Designing a nanobody against an SCP2 domain-containing protein

The target is an SCP2 domain-containing protein from Acidimicrobiia.

Target sequence: MTAARPPADMPVFPSDEWVDWLDAALSECRVDDSVGLVLEYHASDDDGSVFCWHVRIASGRVSAAVGRAGEAHGQPVLTLASDRDTAQAIAIEGESAQRAFAEGRLRFSGDPRLLLAARPAMEAIGAVLAGAD

Starting nanobody, numbered sequentially along the chain: EVQLVESGGGVVQPGGSLRLSCAASGFSIRDNEMYWYRQAAGIERELIASIDINGRKYYVKSVKGRFTISRDNSENTMYLQMNSLRAEDTGLYYCATVFINEERLELETHWGQGTLVTVSS

Modelled complex:
């Protein structure tokens, strides 16, 4: 797989602006209507602070929002927790989440089968991050 | 039981070639992202190549163009063809995968035992 290069207008990761930008970029994305789940990301810094955002997959659409997903809508949640560098590698640089897990840099909470259901949405996110192609 | 068994390591001179095999049992390599790692003495294991379920291949810069990852789903075996070997390629080579254990609802990382590659003149 060719390494992804972020679009020139992408806000600095991680930030609320980055998440809002991602959400807007995903507005035209379509996935299988049958998939309903949330991916919740926690990116921790050296000082113990944690930046959180989540991606919701529902009704054939993919959206992104700052913060924890909560329990609204009754959808299952898979949480991905890592340090900031690992979160950047996965979110921006195209690193496999499963590889980061194998190396002990990423922890999952929730039903790991959700990764299989989420894969088309994760590929769509990767396409957005690779830019206008 | 999930098992990964590497073979094909040995002693070669710089510029030589080796082909490593990773025989998998207890799961299908078709359904899993598969990895080759190497570990030189006294340092952390490093990723060198991967192949995903769609057959897309990834290589780190130090091996790109010299190493080729492949798999044979019918033999449930992954390969690493290593050409133009250098002294810095010396180390233990591991295959690995992340397996979803559906009975326990857990991710499990499985590593082989490793096969030793020594590149020396």

All structures and changes in binding described here are computational predictions, and none has been measured at the bench.

Round 1 introduces Asn54Ser/Val98Asn into the nanobody, and predicted affinity stays about the same. Val98, in CDR3, lies against the target's Gln98 and Phe101. Asparagine keeps the Phe101 contact and hydrogen bonds to the Gln98 backbone, while the binder's Leu107 loses touch with target Pro112. The new bond may only repay the cost of taking an amide out of water. Position 54, in CDR2, has no lasting contact with either side chain. The starting design remains the baseline.

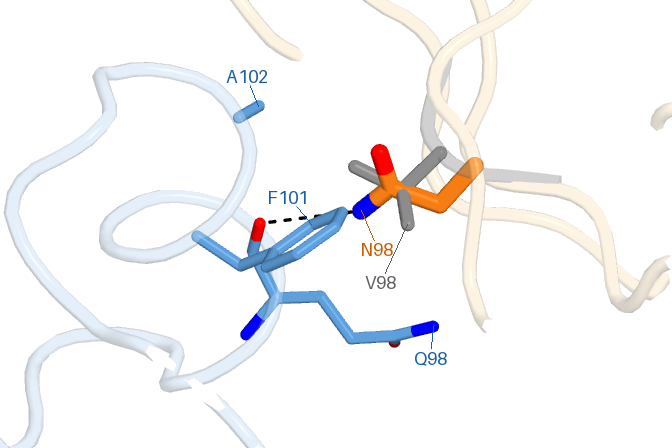
Val98Asn, with the old side chain in gray, the new one in orange, and target Gln98, Phe101 and Ala102 in blue. Dashes in these pictures mark polar contacts in a single prediction; the description keeps to bonds found in a majority of the models.

In round 2, Val98Leu alone is expected to enhance affinity. Leucine meets the same target residues as valine, Gln98 and Phe101, but its longer nonpolar side chain probably fills the space beside them better. The rest of CDR3 adjusts too: Glu102 gains a salt bridge to target Arg113, Leu105 gives up its contact with that arginine, and Leu107 leaves target Pro112. The benefit could come from local fit, the new charge pair or both. Leu98 joins the baseline.

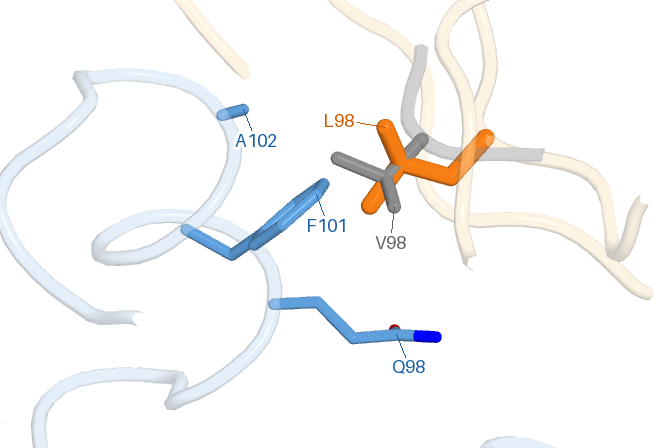
Val98Leu beside target Gln98, Phe101 and Ala102.

Round 3 combines Asn54Tyr/Tyr58His/Leu107Trp, with essentially no predicted change. In CDR2, Tyr54 rests against target Glu123, which asparagine only grazes, and His58 keeps the contact with target Arg99. In CDR3, Leu107 touches the target's Phe101 and Phe108, whereas tryptophan also reaches Gln98, Pro112, Leu115 and Leu116. The contacts do not explain why this broader coverage brings no advantage, and opposing effects could be hidden in the combination. The baseline is unchanged.

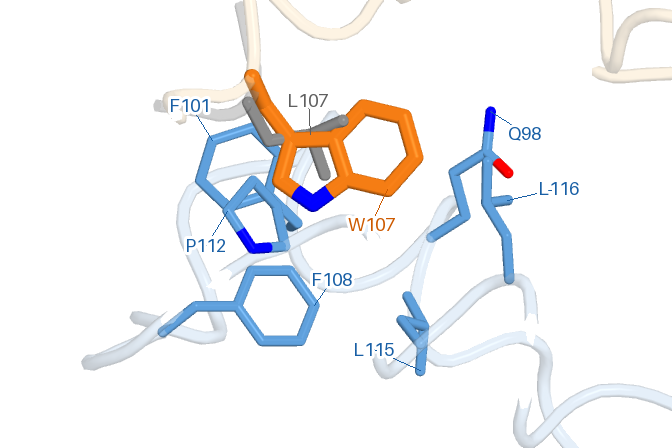
Leu107Trp among target Gln98, Phe101, Phe108, Pro112, Leu115 and Leu116.

Tyr35Gln/Arg56Val/Leu105Phe, in round 4, gives a large predicted loss. The variant cannot be placed reliably on the target, so only the old contacts are informative. Tyr35, in CDR1, lies against target Arg99 and Ala102. Arg56, in CDR2, has no stable partner at this stage, and Leu105 just brushes the target from Gly110 to Arg113. Removing the Tyr35 ring is a plausible cause, although a bulky phenylalanine at 105 might also fit poorly. None of the three is kept.

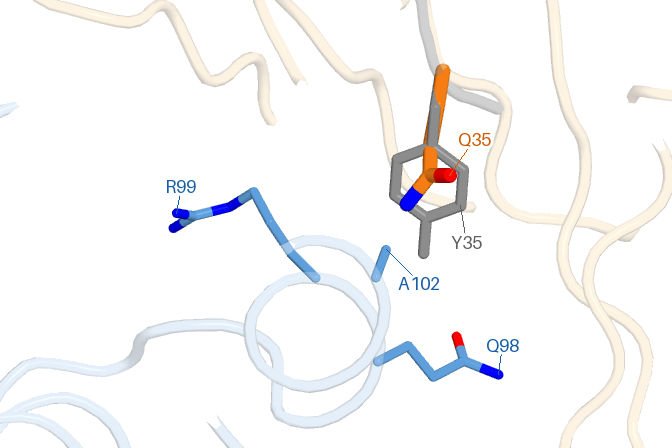
Tyr35Gln, overlaid on the baseline pose, with target Gln98, Arg99 and Ala102.

Round 5 tries Tyr58Ser/Asn101Asp, which is expected to reduce affinity sharply. Ser58 still touches target Arg99 and adds a hydrogen bond involving backbone, and the binder's Ser50 also bonds to that arginine. These polar contacts may be a poor replacement for an aromatic ring, which offers a broad face to arginine's long chain and flat charged head. Binder position 101, in CDR3, makes no persistent contact before or after, but an effect of its new charge cannot be excluded. The baseline stands.

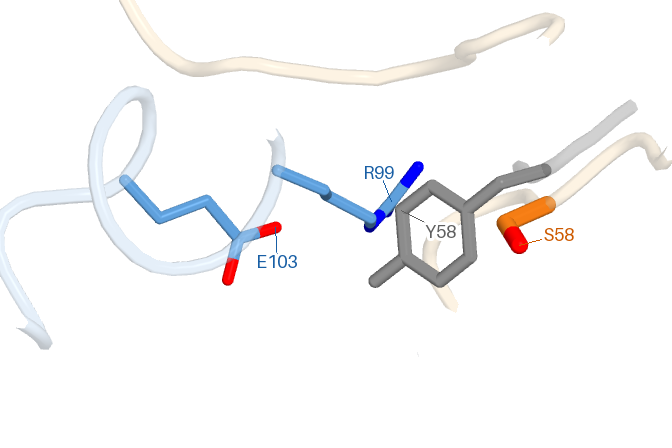
Tyr58Ser next to target Arg99 and Glu103.

Round 6 makes three CDR3 substitutions, Leu98Lys/Ile100Asn/Glu102Asp, and the predicted loss is severe. In the baseline, Leu98 sits against target Gln98 and Phe101, Ile100 covers target Pro112, Arg113 and Leu116, and Glu102 pairs with Arg113. The variant has no dependable bound arrangement. Putting a charge and an amide into largely nonpolar contacts while shortening the salt-bridging side chain could undermine the whole loop, though the individual effects cannot be separated. The substitutions are discarded.

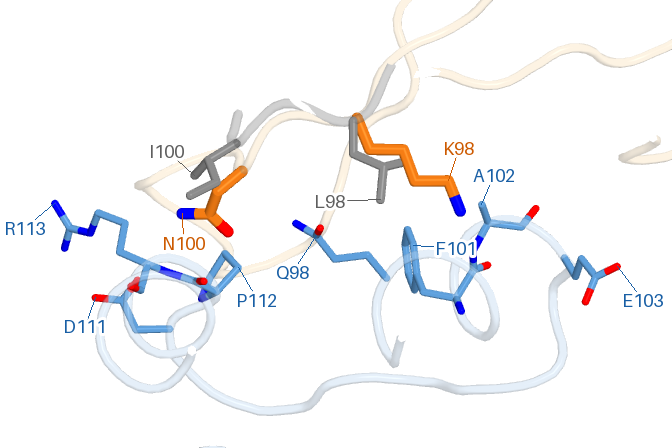
Leu98Lys/Ile100Asn, superimposed on the baseline pose, with target residues including Gln98, Phe101, Pro112 and Arg113.

With Asn32His/Asn54Tyr/Tyr58His, round 7 yields a predicted gain. Tyr54 leans on target Arg119, replacing asparagine's glancing contact with target Glu123. His58 keeps a ring against target Arg99 and adds a hydrogen bond to it, a pairing of shape and polarity that may suit this site. His32, in CDR1, is no more engaged with the target than the asparagine it replaces. The same two CDR2 substitutions are neutral alongside Trp107 in round 3, so context seems to matter, and His32 might act indirectly through loop shape. All three enter the baseline.

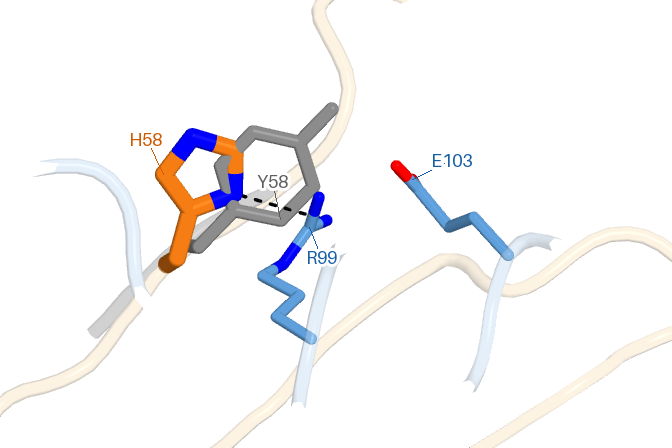
Tyr58His with target Arg99 and Glu103.

Round 8, Tyr54Phe/Arg56Gly/Tyr59Phe, is expected to reduce affinity. In the current baseline, Arg56 forms a salt bridge with target Glu123, which glycine cannot make. The ring at 54, stripped of its hydroxyl, shifts from target Arg119 to Glu123, and binder position 59 has no regular contact in either form. The missing charge pair is the simplest explanation, perhaps compounded by the flexibility glycine brings to CDR2. The round 7 design is retained.

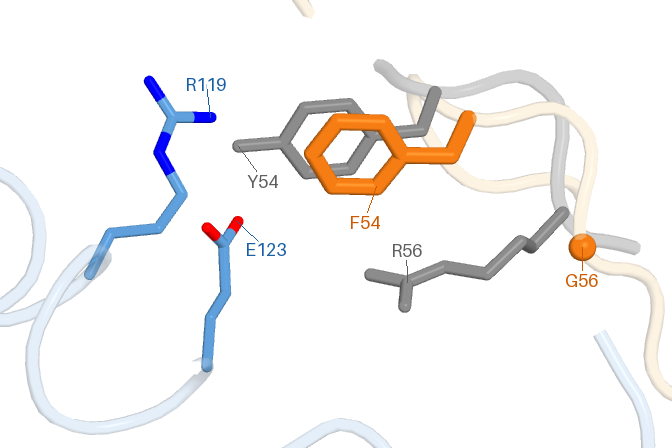
Tyr54Phe/Arg56Gly near target Arg119 and Glu123.

In round 9, Glu33Gln/Leu105Asn produces a large predicted loss. Beforehand, Glu33 in CDR1 hydrogen bonds to target Ser96, and Leu105 in CDR3 rests on target Asp111. Afterward, the nanobody's position is too uncertain to assign contacts. Glutamine has nearly the shape of glutamate but is a weaker hydrogen bond acceptor, and asparagine offers less nonpolar surface than leucine. Either change could be responsible, and neither is carried forward.

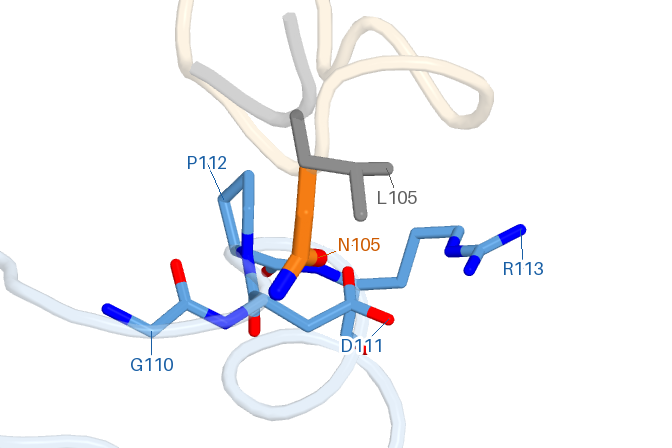
Leu105Asn, placed on the baseline pose, beside target Gly110, Asp111, Pro112 and Arg113.

Round 10 brings Tyr54Gly/His58Ser/Arg104Glu, and affinity is expected to fall steeply. Glycine removes the contact between position 54 and target Arg119, and its CDR2 neighbors let go as well: Ile53 leaves Arg119, and Arg56 loses its bridge to target Glu123. Ser58 touches and hydrogen bonds to target Arg99, and Ile100 picks up target Leu116, but these evidently do not compensate. The charge reversal at 104, in CDR3, involves no sustained contact. As in round 5, a serine at 58 accompanies a large loss despite its hydrogen bonds, though here a loosened CDR2 may matter as much. The baseline holds.

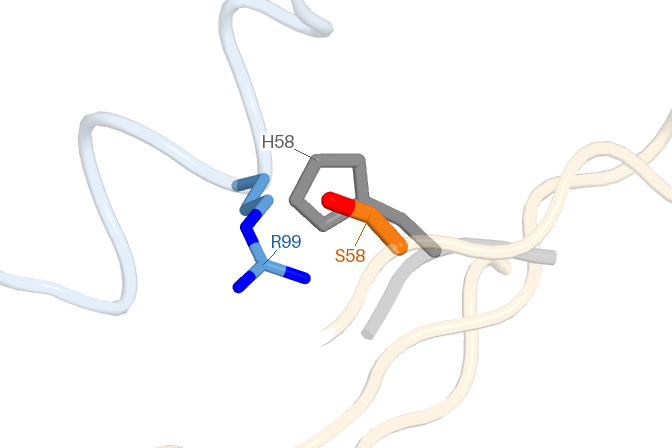
His58Ser alongside target Arg99.

Tyr35Ser/Ile53Glu/Glu102Tyr follows in round 11, with a large predicted loss. No trustworthy complex emerges, but each substitution alters an existing contact. Serine lacks the ring that Tyr35 lays against target Arg99 and Ala102. Glutamate at 53 could in principle pair with target Arg119, but it gives up the nonpolar surface isoleucine presents there. Tyrosine at 102 cannot keep the salt bridge to target Arg113. With all three CDRs disturbed, no single cause can be assigned, and the variant is dropped.

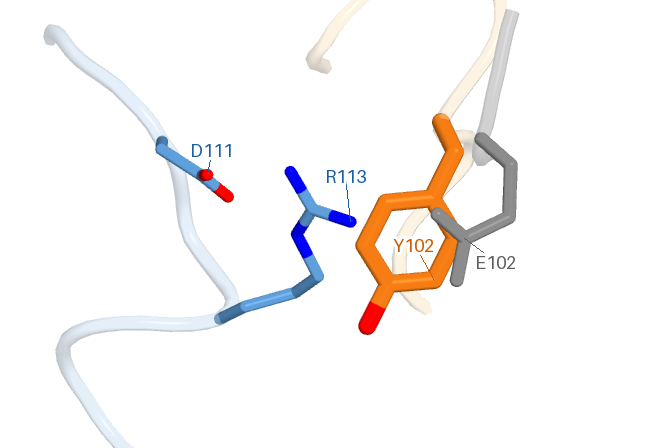
Glu102Tyr, overlaid on the baseline pose, with target Asp111 and Arg113.

Round 12 pairs Leu107Trp/Thr109Ile in CDR3 and is expected to enhance affinity. Leu107 contacts the target's Phe101, Phe108 and Pro112, and the larger indole extends across this hydrophobic patch to Leu115 and Leu116. Ile109 reaches target Ala102, where threonine has no steady partner. In CDR2, Tyr54 gains contact with target Glu123, while His58 loses its hydrogen bond to target Arg99. Greater burial of nonpolar surface is the likely benefit. Since Trp107 is also part of the neutral round 3 combination, the gain may depend on Ile109 or on the surrounding sequence. Both substitutions pass into the baseline.

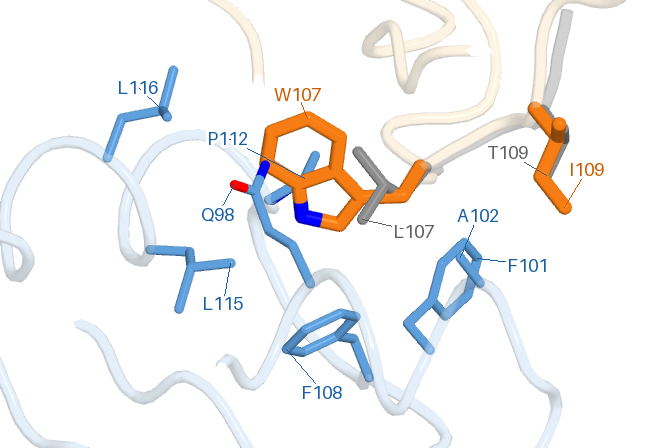
Leu107Trp/Thr109Ile with target residues including Phe101, Ala102, Phe108, Pro112, Leu115 and Leu116.

For Ser50Trp/Arg56Leu/His58Tyr, round 13 predicts a large loss. The nanobody adopts a different pose. Ser50 only skims target Arg99, whereas Trp50 lies against target Gly110. Position 58 leaves Arg99 for a faint contact with target Ser109, and Leu56 loses the salt bridge to target Glu123. Tyrosine at 58 fits the original pose in earlier designs, so suspicion falls more on the bulk at 50 and the missing charge at 56. The baseline stays as it is.

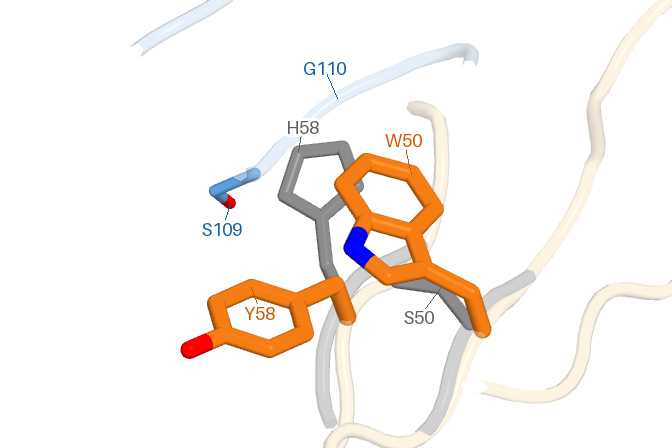
Ser50Trp/His58Tyr near target Ser109 and Gly110, with the baseline nanobody superimposed on the new pose.

Round 14 makes the single substitution Arg56Glu, which is expected to reduce affinity. The salt bridge to target Glu123 disappears, and Glu56, now carrying the same charge as its former partner, finds no stable contact. The binder's Tyr54 gains a hydrogen bond to Glu123, apparently too little to make up the difference. This isolated change supports a preference for positive charge at 56, consistent with rounds 8 and 13. Arg56 is kept.

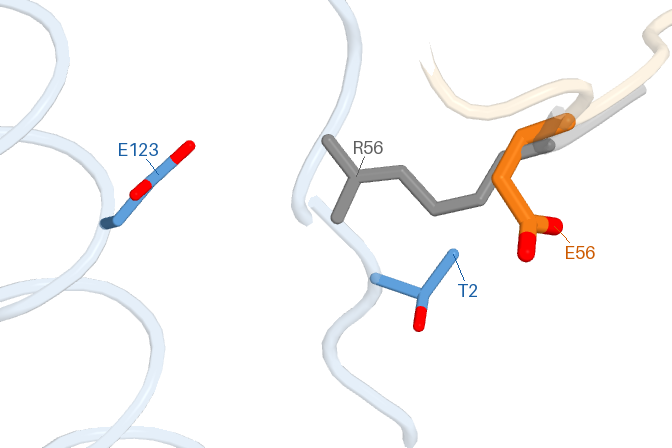
Arg56Glu with target Thr2 and Glu123.

In round 15, Glu33Ser on its own gives a large predicted loss. Glutamate hydrogen bonds to target Ser96, while the much shorter serine only grazes target Gln98. The effects spread: the binder's Tyr35 loses its hydrogen bond to the Gln98 backbone, and framework Leu47 comes away from target Ala102. Glu33 therefore seems to hold this side of the nanobody in register, which may also help explain round 9. The baseline keeps its glutamate.

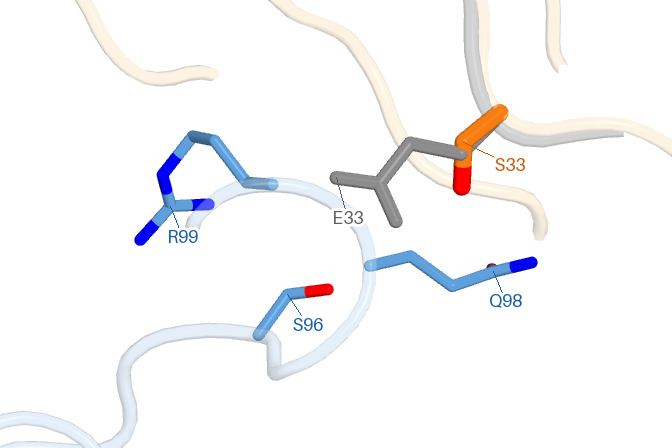
Glu33Ser beside target Ser96, Gln98 and Arg99.

The best design overall is that of round 12, carrying Asn32His/Asn54Tyr/Tyr58His/Val98Leu/Leu107Trp/Thr109Ile. Its interface is modelled with confidence, and it shows a large predicted gain over the starting nanobody.

Final sequence: EVQLVESGGGVVQPGGSLRLSCAASGFSIRDHEMYWYRQAAGIERELIASIDIYGRKHYVKSVKGRFTISRDNSENTMYLQMNSLRAEDTGLYYCATLFINEERLEWEIHWGQGTLVTVSS

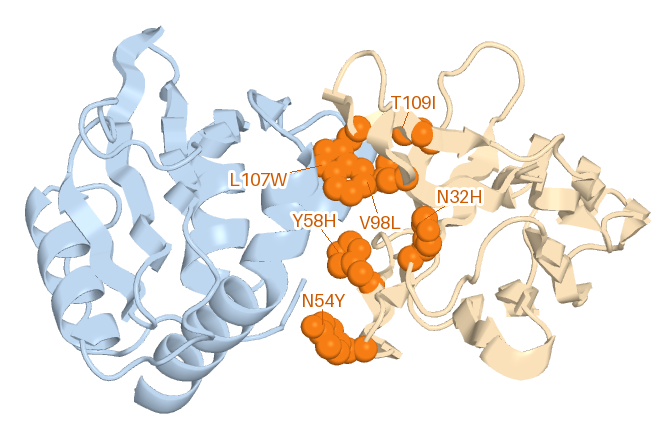
The whole final complex, with the target in pale blue, the nanobody in pale orange, and side chains that differ from the start as orange spheres.

Against this target, the predictions favor a nonpolar CDR3 surface flanked by specific polar contacts. The binder's Leu98, Ile100 and Trp107 together cover the target patch of Phe101, Phe108, Pro112, Leu115 and Leu116, with Ile109 on neighboring Ala102. Among these, only Leu98 shows a predicted gain in isolation. Around target Arg99, the preference appears to be for rings, with tyrosine at binder position 35 and histidine or tyrosine at 58. The framework contributes here too, with Leu47 against target Arg99, Ala102 and Glu103, and Tyr37 hydrogen bonded to the Ala102 backbone.

The best-supported polar preferences are glutamate at binder position 33 for target Ser96 and arginine at 56 for target Glu123, each tested by a single substitution. Less direct evidence favors glutamate at 102 opposite target Arg113, and Ile53 and Tyr54 against target Arg119 and Glu123. The predictions argue against shortening Glu33 or reversing the charge at 56. From combined substitutions, they also caution against removing the rings at 35 and 58, putting glycine in CDR2, adding bulk at 50, or making 98 and 100 polar together. Extra hydrogen bonds or broader contact alone do not ensure a predicted gain.